Minibinder designs against KdsC

The target is 3-deoxy-D-manno-octulosonate 8-phosphate phosphatase KdsC, from Pseudomonadota.

Target sequence: MTTELQEKLKQVKFVITDVDGVLTDGLLHYDANGEALKSFHVRDGLGIRMLMEAGIQVAVLSGRDSAILRKRIADLGIKLAFLGKLEKESACFELCRQAGVELEQTAYIGDDSVDLPAFAVCGLSFAVADAPEYVKNCADYTLGLGGGKGAFREMSDMILNAQGKAEIYNSAQGFLKTAKKMAQ

Starting binder sequence: MREFLTFSFPEAEFSPELIDRGLAAARRQFAARPELEAIGEPNIFLDGENKKVDFSFEVRPRQ

The predicted pose of the binder on its target:
Amino acid sequence: MTTELQEKLKQVKFVITDVDGVLTDGLLHYDANGEALKSFHVRDGLGIRMLMEAGIQVAVLSGRDSAILRKRIADLGIKLAFLGKLEKESACFELCRQAGVELEQTAYIGDDSVDLPAFAVCGLSFAVADAPEYVKNCADYTLGLGGGKGAFREMSDMILNAQGKAEIYNSAQGFLKTAKKMAQ
Amino acid sequence: MREFLTFSFPEAEFSPELIDRGLAAARRQFAARPELEAIGEPNIFLDGENKKVDFSFEVRPRQ
Repeated sequence: MTTELQEKLKQVKFVITDVDGVLTDGLLHYDANGEALKSFHVRDGLGIRMLMEAGIQVAVLSGRDSAILRKRIADLGIKLAFLGKLEKESACFELCRQAGVELEQTAYIGDDSVDLPAFAVCGLSFAVADAPEYVKNCADYTLGLGGGKGAFREMSDMILNAQGKAEIYNSAQGFLKTAKKMAQ
Repeated sequence: MREFLTFSFPEAEFSPELIDRGLAAARRQFAARPELEAIGEPNIFLDGENKKVDFSFEVRPRQ
């Protein structure tokens, strides 16, 4: 891991995540009534929770809005989301204003061309492993795991390790202490 | 079963000040339901397609 990447990881105070192709594998599960379900990876869920326990804010930015997505967002404890927004550059500015952080302190994870404007303005950008090559070439770091396969968790571990904050979950004792705090 | 009560407010832009005012209005509207209590802080959903903000409160019956 490069010194430049390490310094960017240490500065992260806010994570903005795409959903389809990042928290999911990118498949849309349709029936005659439209999208019927989304499949989310449980390890990403814990990664999101550990970022927030470590004082790092998390927001969702999606071109889609659905009851499925809103329910997952609520279940994860994510308090801020920008839905139904395809133009992601201005959305990243607005989310950072709302969260009270700078773009330089913001990590973005994406998988496709719609994410490239967000990559351009956020201080640290991640592409998932199964993103198109031209998307990976625009990101600061390409993850080893694909969308819906733990890519978000890989990123959250990188951030928390670089900040010296992974002890809240990387041992039995650390996790038990964190779990007691979360239950309050 | 988890239940939510959502209050929507039209917004052309999403400044922190406008969202704070919207949240205060949502809390006043929620107070009209004294049989319910909120669990934690509400979700804030910025709706870019419909130019509104949704404040979604997880609720349970007040004991």

All structures and outcomes here are predicted rather than measured, and real binding may differ.

1. N43D/L46M/G48S is predicted to bind more weakly than the starting design, which remains the template, the best design so far. In the template, Asn43 hydrogen-bonds to the backbone of target Ile78, while Leu46 and Gly48 pair their backbones with the target strand carrying Ala81 and Leu83. The mutant cannot be placed reliably, so contacts do not reveal which edit is responsible.

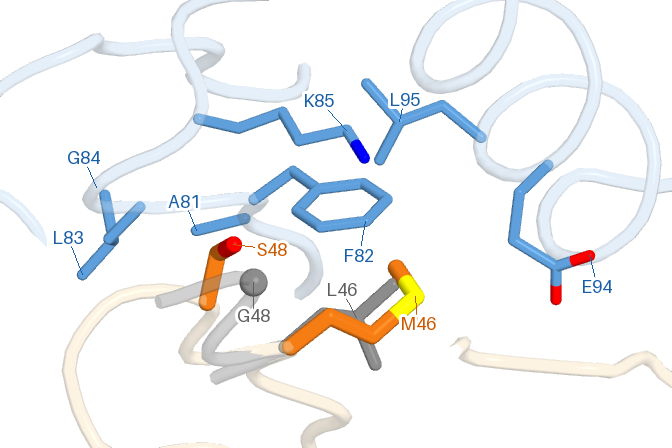
L46M/G48S near target Ala81, Phe82 and Leu83, with old side chains gray, new ones orange and target residues blue. Only one of the repeated predictions is pictured each time, with dashes for its possible hydrogen bonds; the discussion ignores those that don't recur across predictions.

2. F14Y/I19V comes out ahead in the prediction and becomes the template. Binder loop residue Tyr14 keeps the ring packing against target Phe82 and Glu94, and its backbone gains a hydrogen bond to target Gln98. On the binder helix, the smaller Val19 still meets Gln98. Binder Asp47 also gains a salt bridge to target Arg70. Neither edit can be credited alone.

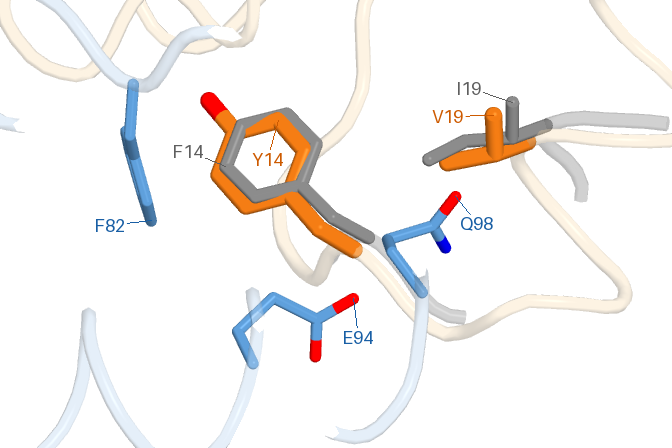
F14Y/I19V with target Phe82, Glu94 and Gln98.

3. Y14R/S15Y/P42D/E49Q is inferior by the score. Binder Arg14 gives up the tyrosine's contacts and only grazes target Arg97, while Tyr15 and Asp42 remain marginal. Binder Gln49 keeps its backbone bond to target Gly84, but Glu41 loses its bond to target Lys79. Losing the ring at position 14 is one plausible cause among several.

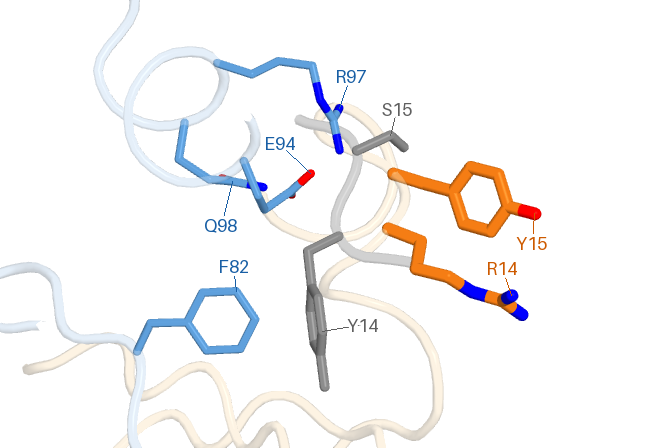
Y14R/S15Y with target Phe82, Glu94, Arg97 and Gln98.

4. N43W comes out about level in the prediction and is not kept. On the binder's pairing strand, tryptophan preserves the hydrogen bond to the backbone of target Ile78 and adds packing against target Ala74 and Lys79. The extra contact brings no evident benefit.

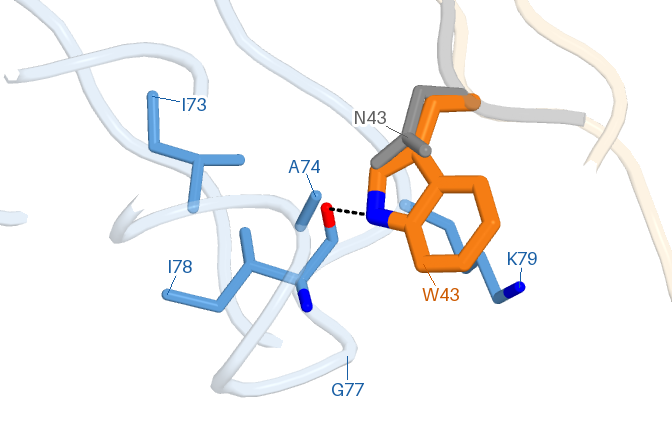
N43W with target Ala74, Ile78 and Lys79.

5. Y14D/V19A is expected to be a weaker binder. Binder Asp14 has no lasting target contact, and Ala19 only brushes the target Gln98 that valine rested against. Binder Glu11 also comes near the like-charged target Glu94. Both edits remove nonpolar surface, which probably loosens this patch.

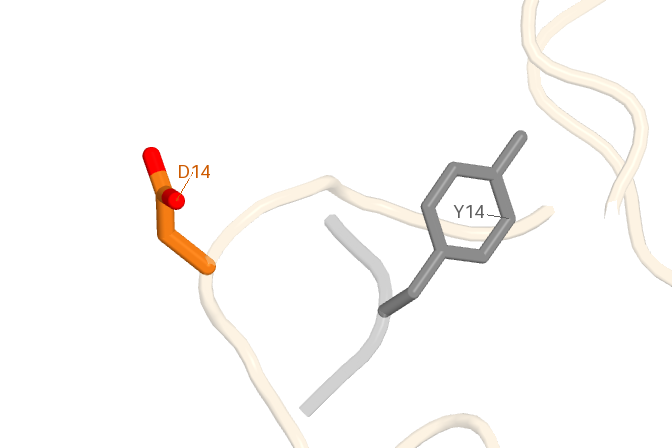
Y14D, with the old binder laid onto the new pose and no target residue close enough to draw.

6. With L46Y, the design falls behind in the prediction. Binder Tyr46 keeps the backbone pairing and the contact with target Phe82, reaches target Leu80 and hydrogen-bonds to target Gln98. However, binder Tyr14 loses its own bond to Gln98, and binder Asp47 loses its salt bridge. The larger side chain may make its contacts at the expense of others.

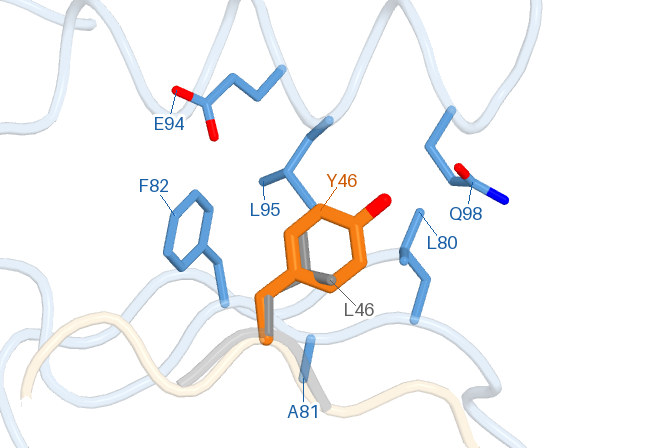
L46Y with target Leu80, Phe82 and Gln98.

7. E49P is predicted to bind more weakly. Proline in this binder loop still touches target Gly84 but loses the backbone bond to it, and neighbouring Gly48 loses its bond to target Leu83. Proline has no amide hydrogen and restricts the backbone, so it probably frays the end of the strand pairing.

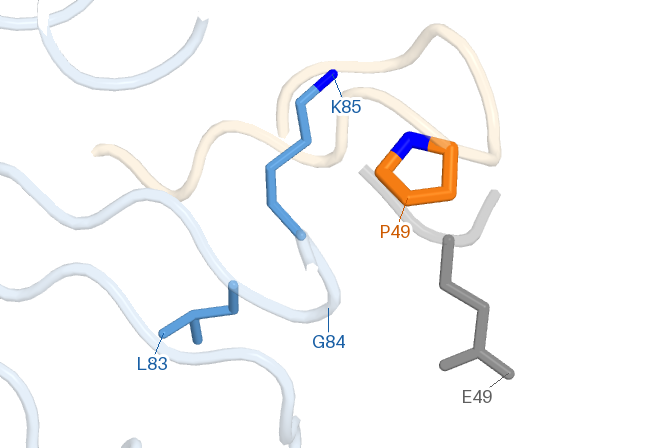
E49P with target Leu83, Gly84 and Lys85.

8. E13P/N43V/F45Y is superior by the score and is carried forward. Binder Tyr45 lies against target Arg70, Ile73, Ala81 and Leu83 as phenylalanine did, and its hydroxyl adds a hydrogen bond to the Arg70 backbone. Binder Val43 trades the bond to target Ile78 for packing against target Lys79, while Pro13 makes no steady contact. The new bond and valine's preference for strands could both help, but their effects are not separated.

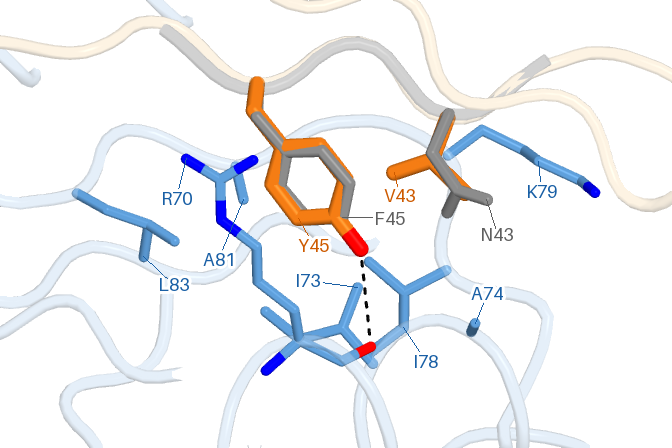
N43V/F45Y with target Arg70, Ile73, Lys79, Ala81 and Leu83.

9. E11A is predicted to bind more tightly and joins the template. Neither glutamate nor alanine at this binder loop position holds a target contact, so the contacts do not explain the gain.

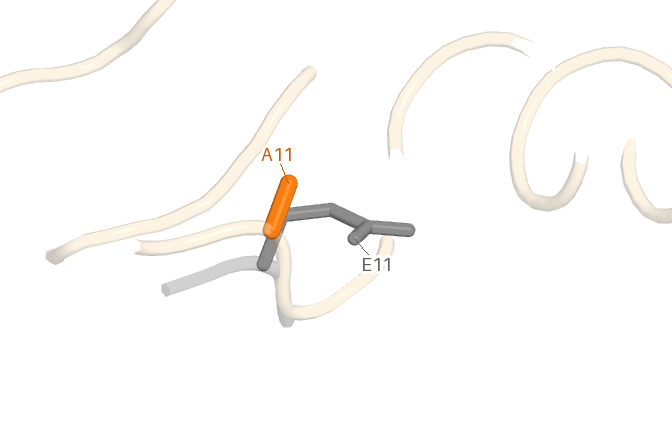
E11A, with no target residue close enough to draw.

10. L18V/R21A/D47E/E49R is expected to be a stronger binder, and all four edits enter the template. Binder Arg49 keeps the backbone bond to target Gly84 and adds a hydrogen bond to the backbone of target Gly63. Binder Glu47 stays near the like-charged target Asp65, Val18 and Ala21 make no steady contact, and Tyr14 loses its bond to target Gln98. Arginine's long reach as a hydrogen-bond donor is a plausible contributor, though it is not isolated.

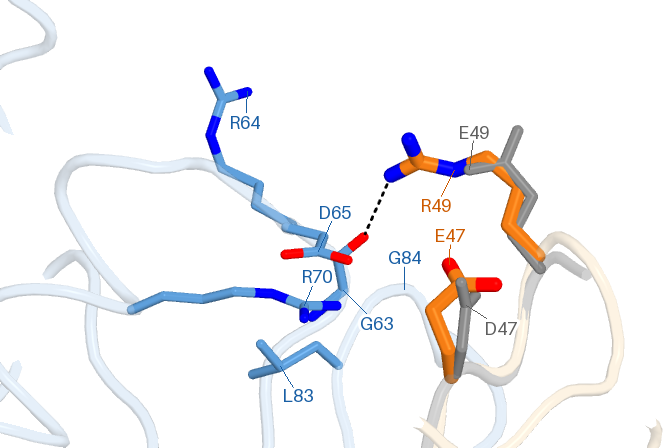
D47E/E49R with target Gly63, Asp65 and Gly84.

11. I44D comes out far behind in the prediction. Binder Ile44 pairs its backbone with target Lys79 and Ala81 and rests against target Leu80. Aspartate holds none of these contacts, and the binder shifts. A charge beside the nonpolar Leu80 apparently disrupts even the backbone pairing.

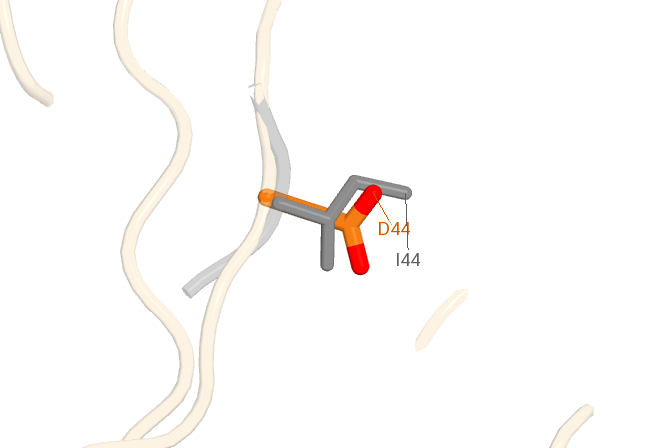
I44D, with the old binder laid onto the new pose and no target residue close enough to draw.

12. Y14N/Y45F/R49E is predicted to bind far more weakly. Binder Asn14 hydrogen-bonds to target Glu94 but loses the ring's packing there and on target Phe82. Binder Phe45 keeps its packing without the bond to target Arg70, and Glu49 releases target Gly63 and Gly84. With several sites affected together, the loss cannot be assigned to one.

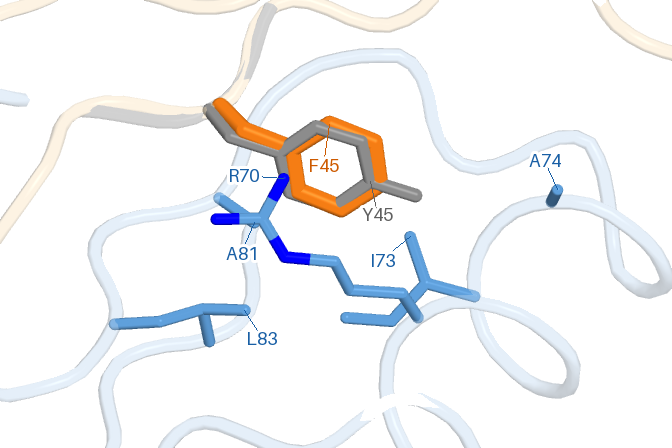
Y45F with target Arg70, Ile73, Ala81 and Leu83.

13. By the score, S15N/V19R/I44F/L46A is far inferior. Binder Phe44 and Ala46 preserve the strand pairing and still touch target Leu80 and Phe82, respectively. Phe44 also reaches target Gln98, where binder Arg19 replaces packing with a hydrogen bond. Binder Asn15 stays peripheral, but Arg49 loses both its bonds. Redistributing bulk on this face may unsettle the distant loop.

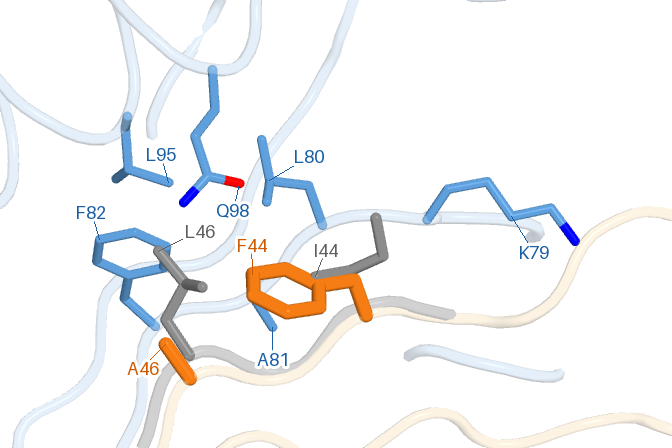
I44F/L46A with target Leu80, Phe82 and Gln98.

14. Y14F/P42I/I44L is expected to be a weaker binder. Binder Phe14 keeps target Phe82 but loses target Glu94, Leu44 reproduces isoleucine's contacts, and Ile42, like proline, only skims target Lys79. Binder Glu41 now rests against Lys79 without its backbone bond. These small changes point to no single cause.

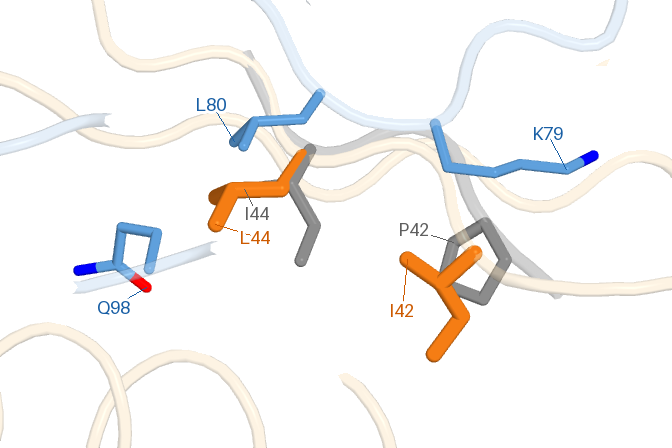
P42I/I44L with target Lys79, Leu80 and Gln98.

15. R2M/F4K/E47P/R49E lands far behind in the prediction. Binder Met2 loses the salt bridge to target Asp75, and Lys4 exchanges packing on target Ala74 for a place near the like-charged target Lys71. Binder Glu49 loses arginine's bonds, Tyr45 its bond to target Arg70, and Leu46 its pairing with target Leu83. Binder Pro47 removes a like-charge approach to target Asp65, but may distort the strand.

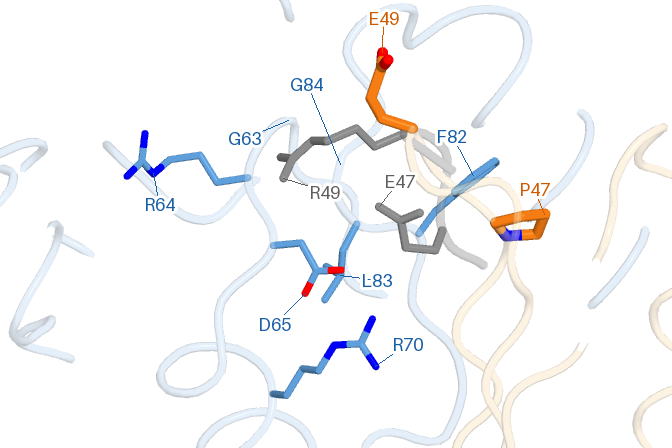
E47P/R49E with target Gly63, Asp65, Phe82, Leu83 and Gly84.

16. L46Y, now on the current template, is predicted to bind more weakly. Tyrosine keeps leucine's contacts and adds packing on target Leu80, Glu94 and Gln98, with hydrogen bonds to the latter two. Meanwhile binder Val19 loses Gln98, and binder Arg49 loses target Gly63. As in mutant 6, local gains seem to cost contacts elsewhere.

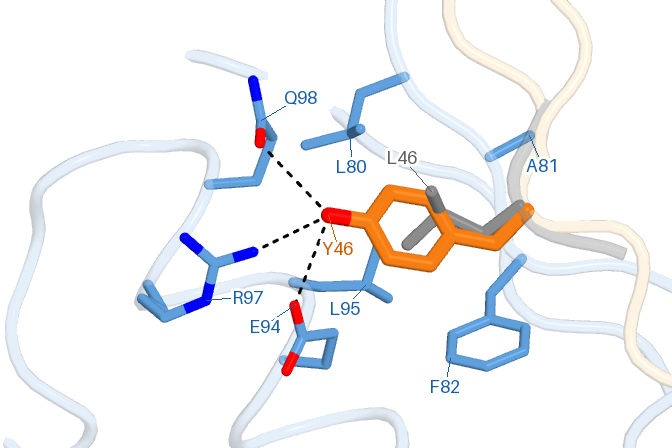
L46Y with target Leu80, Phe82, Glu94 and Gln98.

17. Y45R is expected to be a much weaker binder. No reliable placement emerges, so the new contacts are unknown. The edit removes the binder ring that covers target Ile73, Ala81 and Leu83, and a positive charge probably suits neither this nonpolar patch nor the adjacent target Arg70.

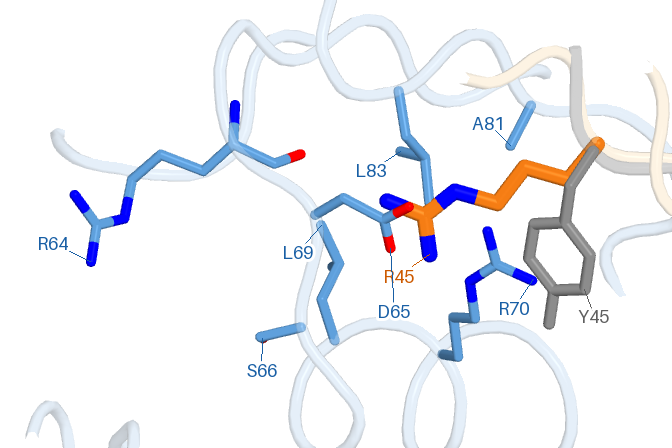
Y45R laid onto the earlier design's pose, with target Asp65, Arg70, Ala81 and Leu83.

18. V19S/E41T/V43D/L46M is far inferior by the score. Binder Ser19 swaps packing for a hydrogen bond to target Gln98. Binder Thr41 keeps the backbone bond to target Lys79, Asp43 adds a salt bridge to that lysine, and Met46 extends to target Leu95 and Gln98. However, binder Arg2 loses its salt bridge to target Asp75, and Tyr45 its bond to target Arg70. These losses may outweigh the additions.

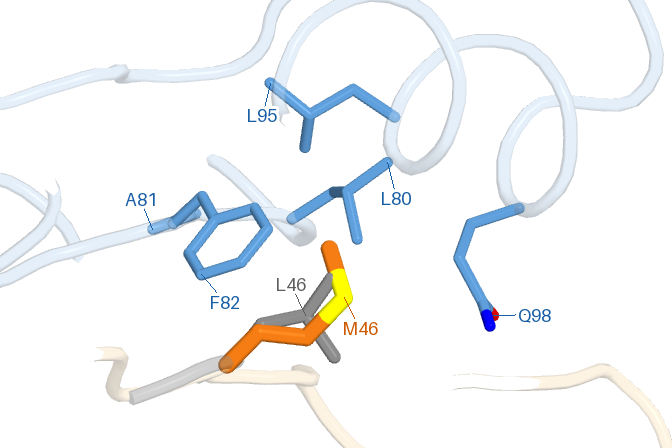
L46M with target Phe82, Leu95 and Gln98.

The best design overall is mutant 10, which carries E11A/E13P/F14Y/L18V/I19V/R21A/N43V/F45Y/D47E/E49R. It comes out far ahead of the starting design in the prediction, and its interface is modelled with confidence.

Final binder sequence: MREFLTFSFPAAPYSPEVVDAGLAAARRQFAARPELEAIGEPVIYLEGRNKKVDFSFEVRPRQ

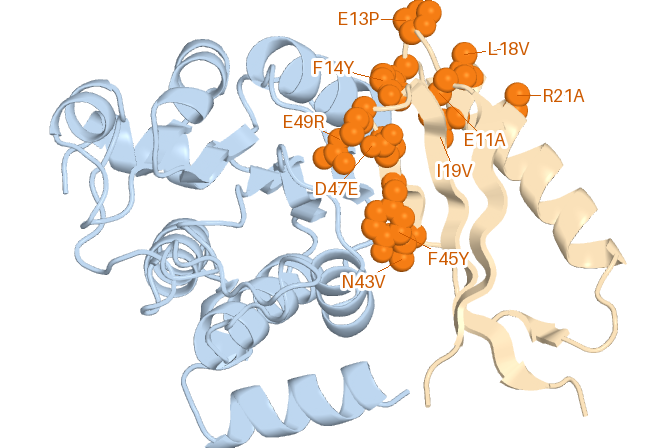
The whole final complex, with the target pale blue, the binder pale orange and side chains that differ from the start as orange spheres.

The predictions favor a binder that pairs its backbone with target Lys79 through Gly84, using binder positions 44, 46, 48 and 49. Along that strand they favor nonpolar Ile44 against target Leu80, aromatic Tyr45 over the patch around target Ile73 and Leu83, and medium-sized Leu46 against target Phe82. Binder position 43 is more tolerant, accepting asparagine, tryptophan or valine.

Around the strand, the favored binder has an aromatic Tyr14 on target Phe82 and Glu94, a compact nonpolar Val19 on target Gln98, Phe4 on target Ala74, and arginines at 2 and 49 reaching target Asp75 and Gly63. Support for these comes only from combined edits, whereas binder Ala11 is favored over glutamate on its own.

The predictions disfavor aspartate at binder position 44, arginine at 45, tyrosine at 46 and proline at 49, each tested singly. They also argue against judging an edit by its added hydrogen bonds or salt bridges without checking what the rest of the interface loses.